The target was an XRE family transcriptional regulator from Opitutaceae, or possibly one domain of it: MASKKDPRTPAQIKLAKQLGAAIAEARKKAGLSQDELAYRCGLHRAYMGFVEQGRYSITVATLVQVCSELDAKPSEILDEIGH

The starting binder was a 94-residue miniprotein: SNNLSPEEYPEIMMRLLGLMKGDKEGFLKLLKNNGVDVEVSSSESDNEIYAKGFVAFYKIVAEKAPYLFDKEEILEFLKDYPEELQEVAKRLLQ

Computed backbone of the complex, before any changes:
Amino acid sequence: MASKKDPRTPAQIKLAKQLGAAIAEARKKAGLSQDELAYRCGLHRAYMGFVEQGRYSITVATLVQVCSELDAKPSEILDEIGH
Amino acid sequence: SNNLSPEEYPEIMMRLLGLMKGDKEGFLKLLKNNGVDVEVSSSESDNEIYAKGFVAFYKIVAEKAPYLFDKEEILEFLKDYPEELQEVAKRLLQ
């Protein structure tokens, strides 16, 4: 792992991974590759892979943007992971 | 803004990289909105400007949140960009 020390708590890491997996499911249902979705959102091609793996915590603003490209609501994504 | 949180750094970096594909005005604006003013000379190519701004942001990330990225990861992000941009970035990271 290239990073030195992740300051996130185990609960925060778990949430990021759960959210990332739910985003990945929604993306696959929409028929979009990670690269295509990142491009539509104005983000580098690596971004979606990192978010879907839970490496980074997605911001609310970007979650809304990503969901709009997936024709999904952020509330639906959060419901899938129990939130 | 003045209250930039390290939690936002990965997303800002990825948006900067997206803008470096040809949106210089957006690139400079995003940097300025996050407290990075890039001095631009009429003699500089777009690739030089992109490399300067991206490395300036990376140095803030490396100082405040070194756990997010290391130098080799950010150079890997640049592999699909023009060689001039990569060369300038490598020089600035020395």

The site on the target took in helical residues C41, A46, Y47, F50, T62 and Q65, the loops G42 to R45 and R55 to T59, and the N-terminal tail. The binder met it with helix 1, helix 4 and the loops flanking helix 4. All structures and binding effects described here were computed, not measured. Each step mutated the template, meaning the best binder up to that point.

## Step 1: R15H

R15H was predicted to bind much more weakly. In helix 1, the binder's R15 had hydrogen-bonded to the target's T62, Q65 and C41 backbone while lying against L43. Histidine kept only the L43 contact, probably being too short to bridge the polar groups. The backbone hydrogen bond between binder M14 and target H44 also disappeared.

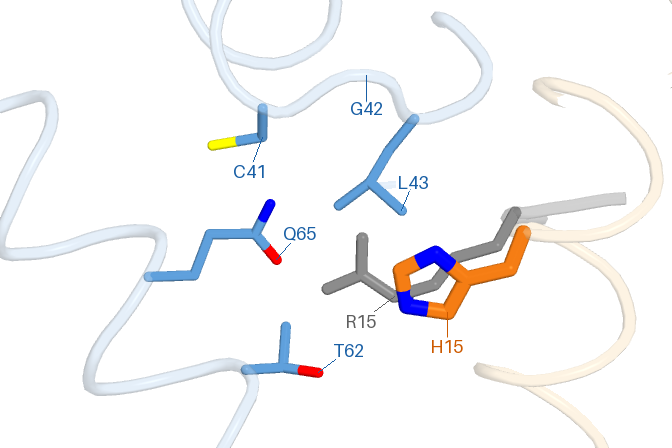
R15H, with the old side chain in gray, the new one in orange and target residues C41, G42, L43, T62 and Q65 in blue. Throughout, dashed lines are the polar contacts of just the one model drawn; the description keeps to bonds found in a majority of the models.

## Step 2: E7I and L17Y

Together, E7I and L17Y ranked far worse. Both lay in helix 1, where E7 had grazed the target's S57 and L17 had rested against its H44. The variant could not be placed reliably on the target, and this step could not separate the two mutations.

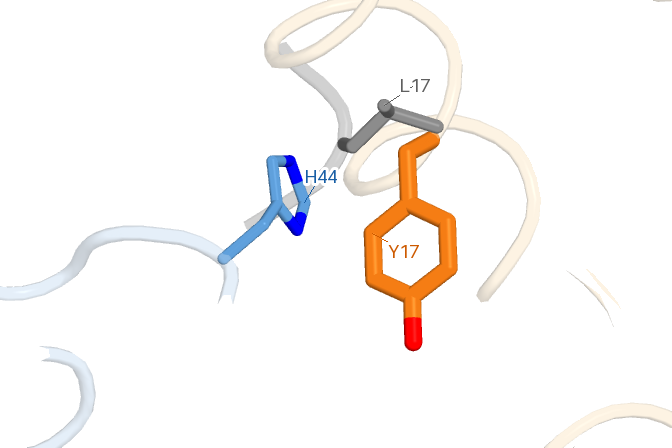
L17Y beside target H44.

## Step 3: Y67Q

The predicted effect of Y67Q was negative. From a binder loop, Y67 had leaned on K5 and P7 in the target's tail, whereas glutamine only brushed K4, K5 and P7. A flat ring likely offered proline and the lysine's aliphatic stem a better surface than a flexible amide did.

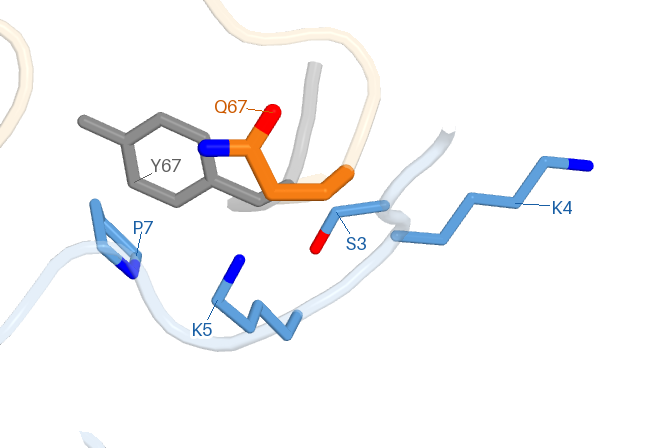
Y67Q with target S3, K4, K5 and P7.

## Step 4: R15W

R15W was expected to hurt badly, and no dependable binding mode emerged. A rigid indole presumably could not reproduce arginine's spread of hydrogen bonds to the target's C41, T62 and Q65, however much nonpolar surface it added.

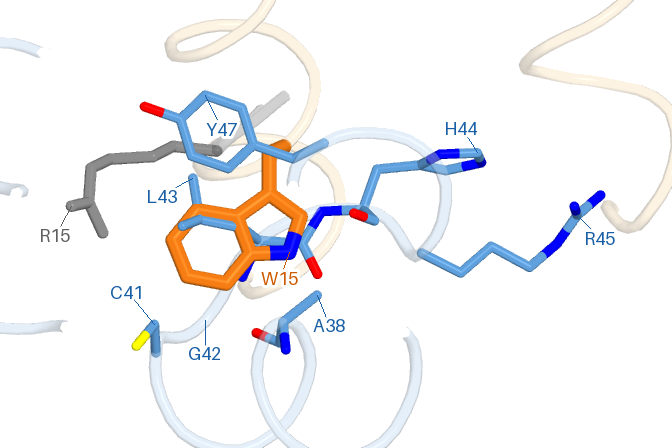
R15W laid onto the earlier design's pose, near target C41, L43, H44 and Y47.

## Step 5: M14N

M14N was predicted to destabilize the complex. Methionine, in helix 1, had nestled among the target's H44, Y47 and F50, with a backbone-to-backbone hydrogen bond to H44. Asparagine touched L43 and Y47 and bonded to the H44 backbone, but no longer reached F50.

The binder shifted, gaining contacts with the target's K4 and D6 while its R15 let go of target C41 and L43. A short polar group seemed a poor filler for this aromatic patch.

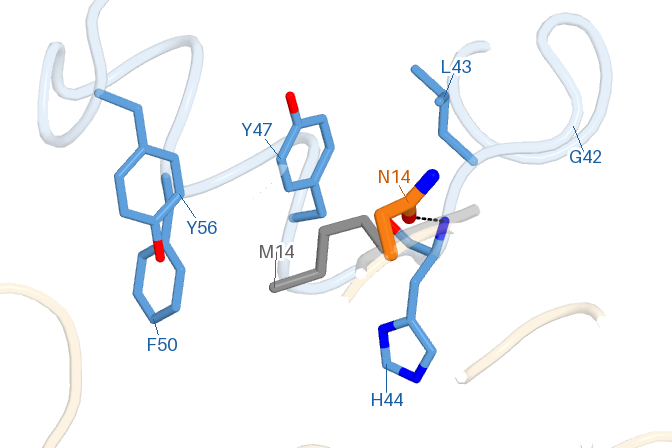
M14N among target L43, H44, Y47, F50 and Y56.

## Step 6: E11A

With E11A, predicted binding was much weaker. The helix 1 glutamate had lain against the target's Y47, T59 and T62, hydrogen-bonding to both threonines, and alanine made no lasting contact. The binder moved: its helix 4 found new contacts with target Y47, F50 and Y56, while P10 and M14 lost some of theirs. This suggested that the carboxylate held helix 1 in register.

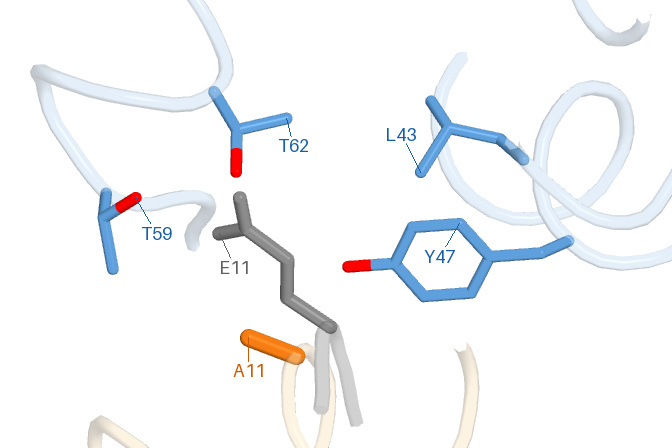
E11A with target L43, Y47, T59 and T62.

## Step 7: E11T and Y67T

The pair E11T and Y67T ranked much worse, and its placement on the target was uncertain. Threonine was probably too short to reach the target's T59 and T62 from position 11, and it offered no ring for the tail at position 67. Either loss could have contributed.

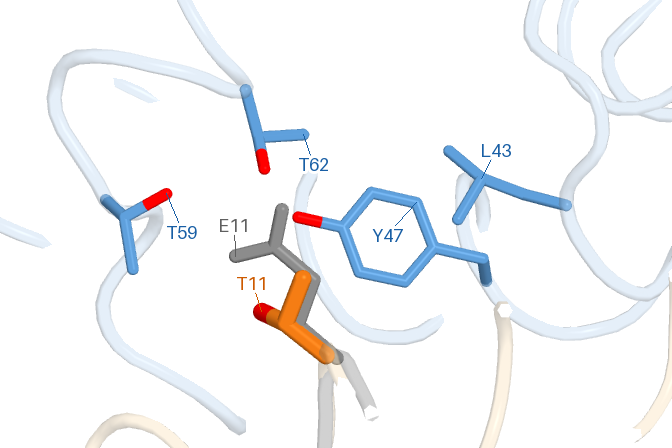
E11T with target L43, Y47, T59 and T62.

## Step 8: E11Y and Y67Q

Combining E11Y with Y67Q had a strongly negative predicted effect. The new tyrosine contacted the target's L43, T62 and Q65 and hydrogen-bonded to Q65, giving up glutamate's bonds to the threonines. Binder R15 lost its hydrogen bonds to C41, T62 and Q65, perhaps because the ring intruded on its space.

Binder Q67 did rest against target K5, D6 and P7 here. Since Y67Q alone had cost less, E11Y probably added to the damage.

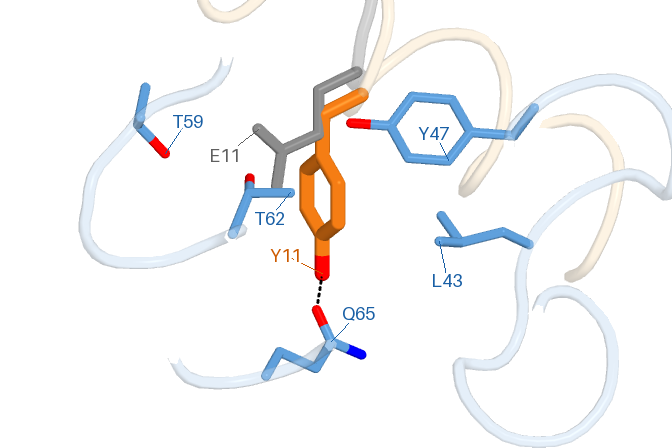
E11Y with target L43, Y47, T59, T62 and Q65.

## Step 9: R15K

R15K, too, was predicted to bind far more weakly. Lysine preserved the charge but held no persistent contact, and binder M14 lost its backbone bond to target H44 and its contact with F50. Small gains along the target's tail did not compensate. Taken with histidine and tryptophan, this pointed to a need for arginine's reach and its branched array of hydrogen-bond donors.

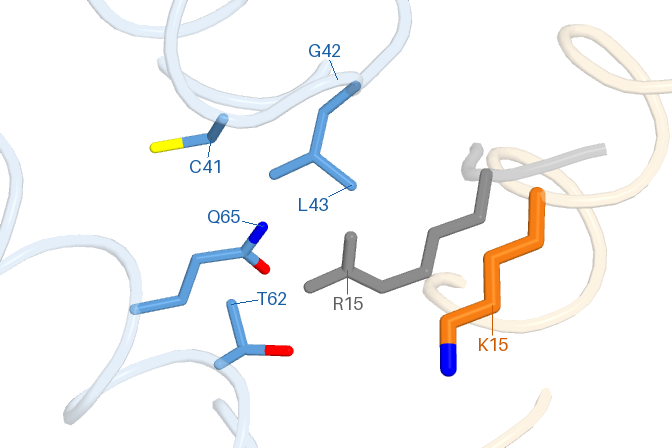
R15K with target C41, G42, L43, T62 and Q65.

## Step 10: F77Y and Y81L

F77Y with Y81L ranked worse. In helix 4, F77 had touched the target's H44 and F50 and hydrogen-bonded to H44 through its own backbone; tyrosine retained only F50. In the following loop, leucine gave up the contact Y81 had made with H44. Looser enclosure of that histidine was a plausible cause, though neither mutation was tested alone.

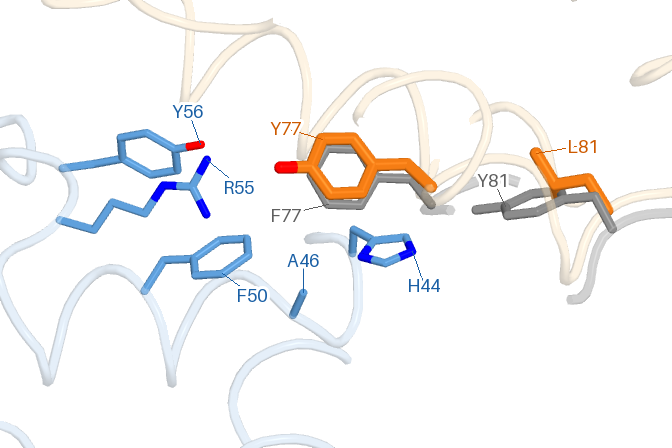
F77Y and Y81L with target H44, A46, F50, R55 and Y56.

## Step 11: L17R

L17R was predicted to destabilize the complex severely. Arginine still touched the target's H44, as leucine had, but the binder settled differently. Its M14 lost hold of target H44 and F50 and met L43 instead. The long, charged side chain may have disturbed the close fit of helix 1 around the histidine.

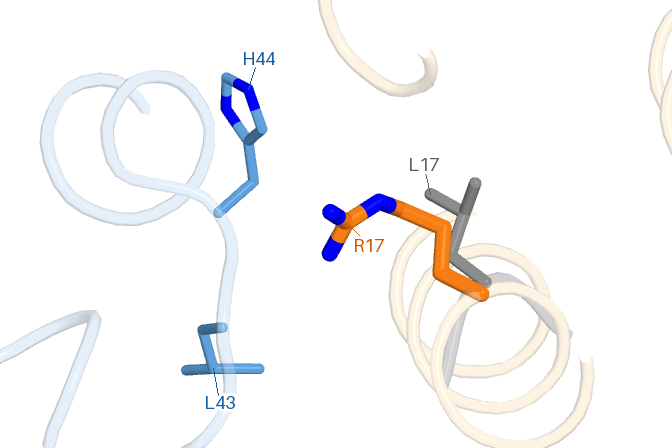
L17R near target L43 and H44, with the old binder laid onto the new pose.

## Step 12: L30K

L30K ranked better and became the template. Neither leucine nor lysine at this helix 2 position had a steady contact with the target, so the contacts did not explain the gain.

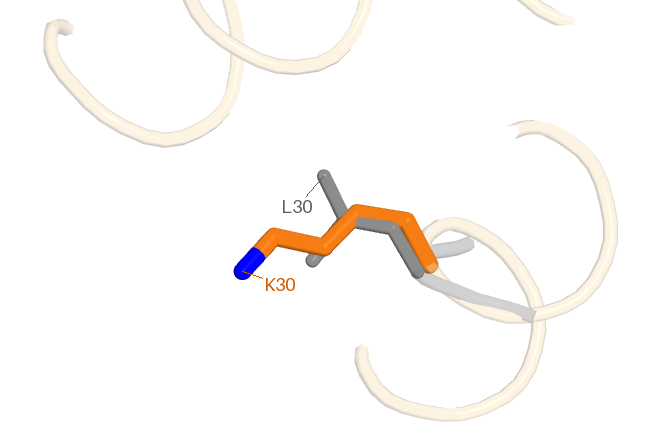
L30K, with no target residue close enough to be drawn.

## Step 13: E73D and D80M

E73D and D80M together were expected to hurt greatly, and the model found no convincing pose. Binder E73, in helix 4, had formed a salt bridge with the target's R55, and D80, in the next loop, another with R45. One mutation shortened an acid and the other removed one, so both bridges may have suffered; their separate costs remained unknown.

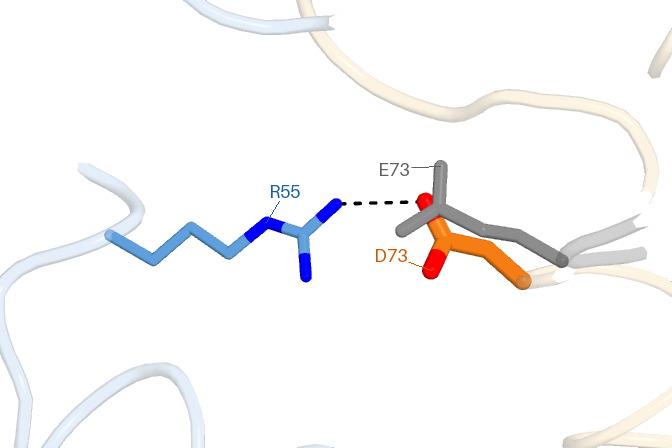
E73D beside target R55.

## Step 14: G18A

G18A was predicted to bind more tightly, and it joined L30K in the template. The helix 1 glycine had only skimmed the target's G42 and H44, whereas alanine's methyl group settled against L43. It likely filled a small gap, and alanine also favors a helix more than glycine does. The gain came even though binder F77 and Y81 lost contact with target H44.

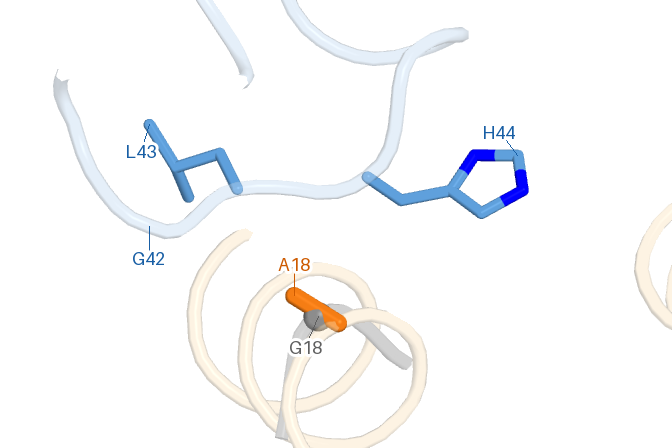
G18A with target G42, L43 and H44.

## Step 15: K52R

K52R left the ranking essentially unchanged and was not kept. Both side chains, in helix 3, stayed clear of lasting contact with the target. Binder Y81 touched target H44 again, with no evident benefit.

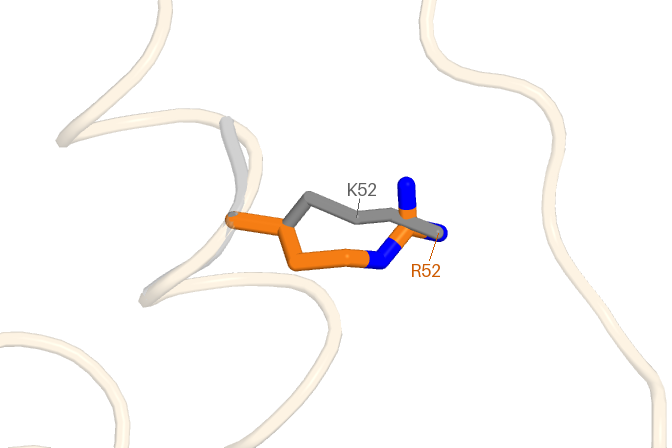
K52R, with no target residue near enough to appear.

## Step 16: L17Y

On its own, L17Y had a large negative predicted effect. Tyrosine still lay against the target's H44, and binder F77 even recovered its contacts with that residue, so the contacts gave no clear reason. The larger, more polar side chain may have fitted poorly. Its cost here suggested it could have accounted for step 2, leaving E7I unresolved.

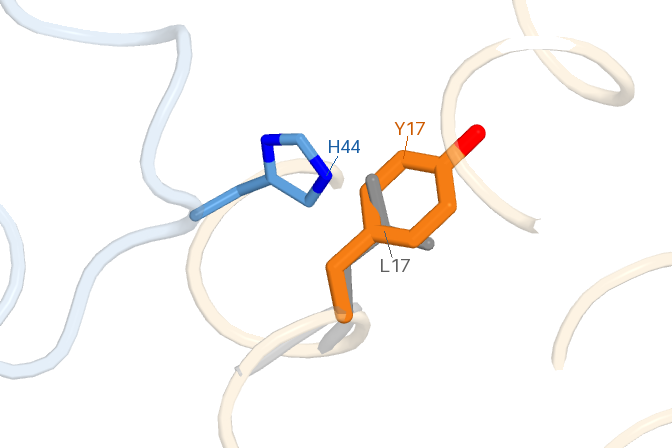
L17Y next to target H44.

## Step 17: P10A and M20A

P10A with M20A was predicted to stabilize the complex, and both entered the template. Alanine at position 10 kept proline's contact with the target's Y56, while position 20 had no regular target contact before or after. Binder E7 now met target T59, binder F69 reached F50, and the F77 backbone regained its hydrogen bond to H44. Helix 1, which carried both mutations, may have seated better, but neither could be credited alone.

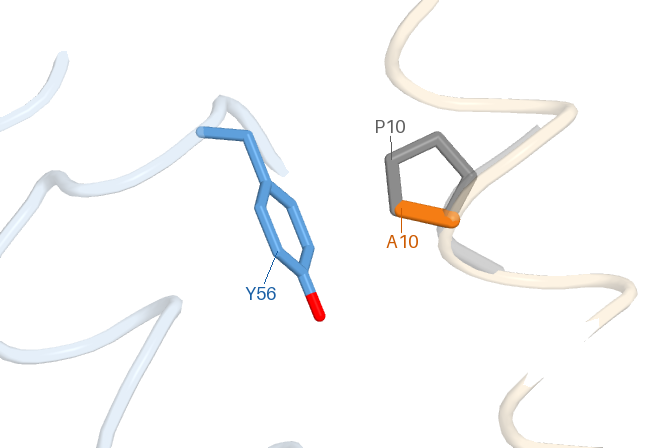
P10A beside target Y56.

## Step 18: L17H

L17H ranked far worse and yielded no trustworthy pose. Like arginine and tyrosine, histidine brought polar atoms to the place where leucine had met the target's H44, suggesting a preference for a compact aliphatic side chain there.

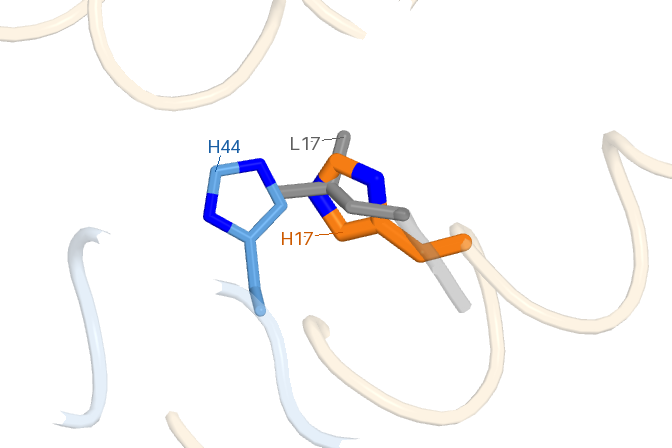
L17H beside target H44.

## The final design and the target's preferences

The best design was the template from step 17, carrying P10A, G18A, M20A and L30K. It ranked far better than the start, and its interface was predicted with confidence: SNNLSPEEYAEIMMRLLALAKGDKEGFLKKLKNNGVDVEVSSSESDNEIYAKGFVAFYKIVAEKAPYLFDKEEILEFLKDYPEELQEVAKRLLQ

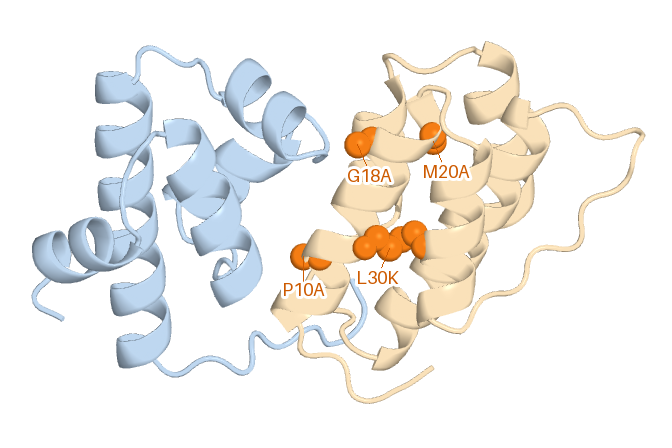
The final complex, with the target in pale blue, the binder in pale orange and side chains that differ from the start as orange spheres.

The predictions favored a binder anchored by helix 1. They called for glutamate at position 11, hydrogen-bonding to the target's Y47, T59 and T62, and arginine at 15, reaching its C41 backbone, T62 and Q65. Beside these, they favored methionine at 14 against target H44, Y47 and F50, leucine at 17 against H44, and alanine at 18 against L43. Alanine at 10, facing target Y56, was supported only in combination with M20A.

Beyond helix 1, they favored an aromatic ring at binder position 67 for the target's tail. Paired mutations gave less specific support for keeping binder F77 and Y81 around target H44, and binder E73 and D80 opposite target R55 and R45.

The changes to avoid, by these predictions, were replacing the binder's E11 or R15, even with lysine for arginine, putting a short polar residue at 14, and putting polar or aromatic groups at 17. The predicted gains came from alanines in helix 1 and a lysine away from the interface, with those anchors left in place.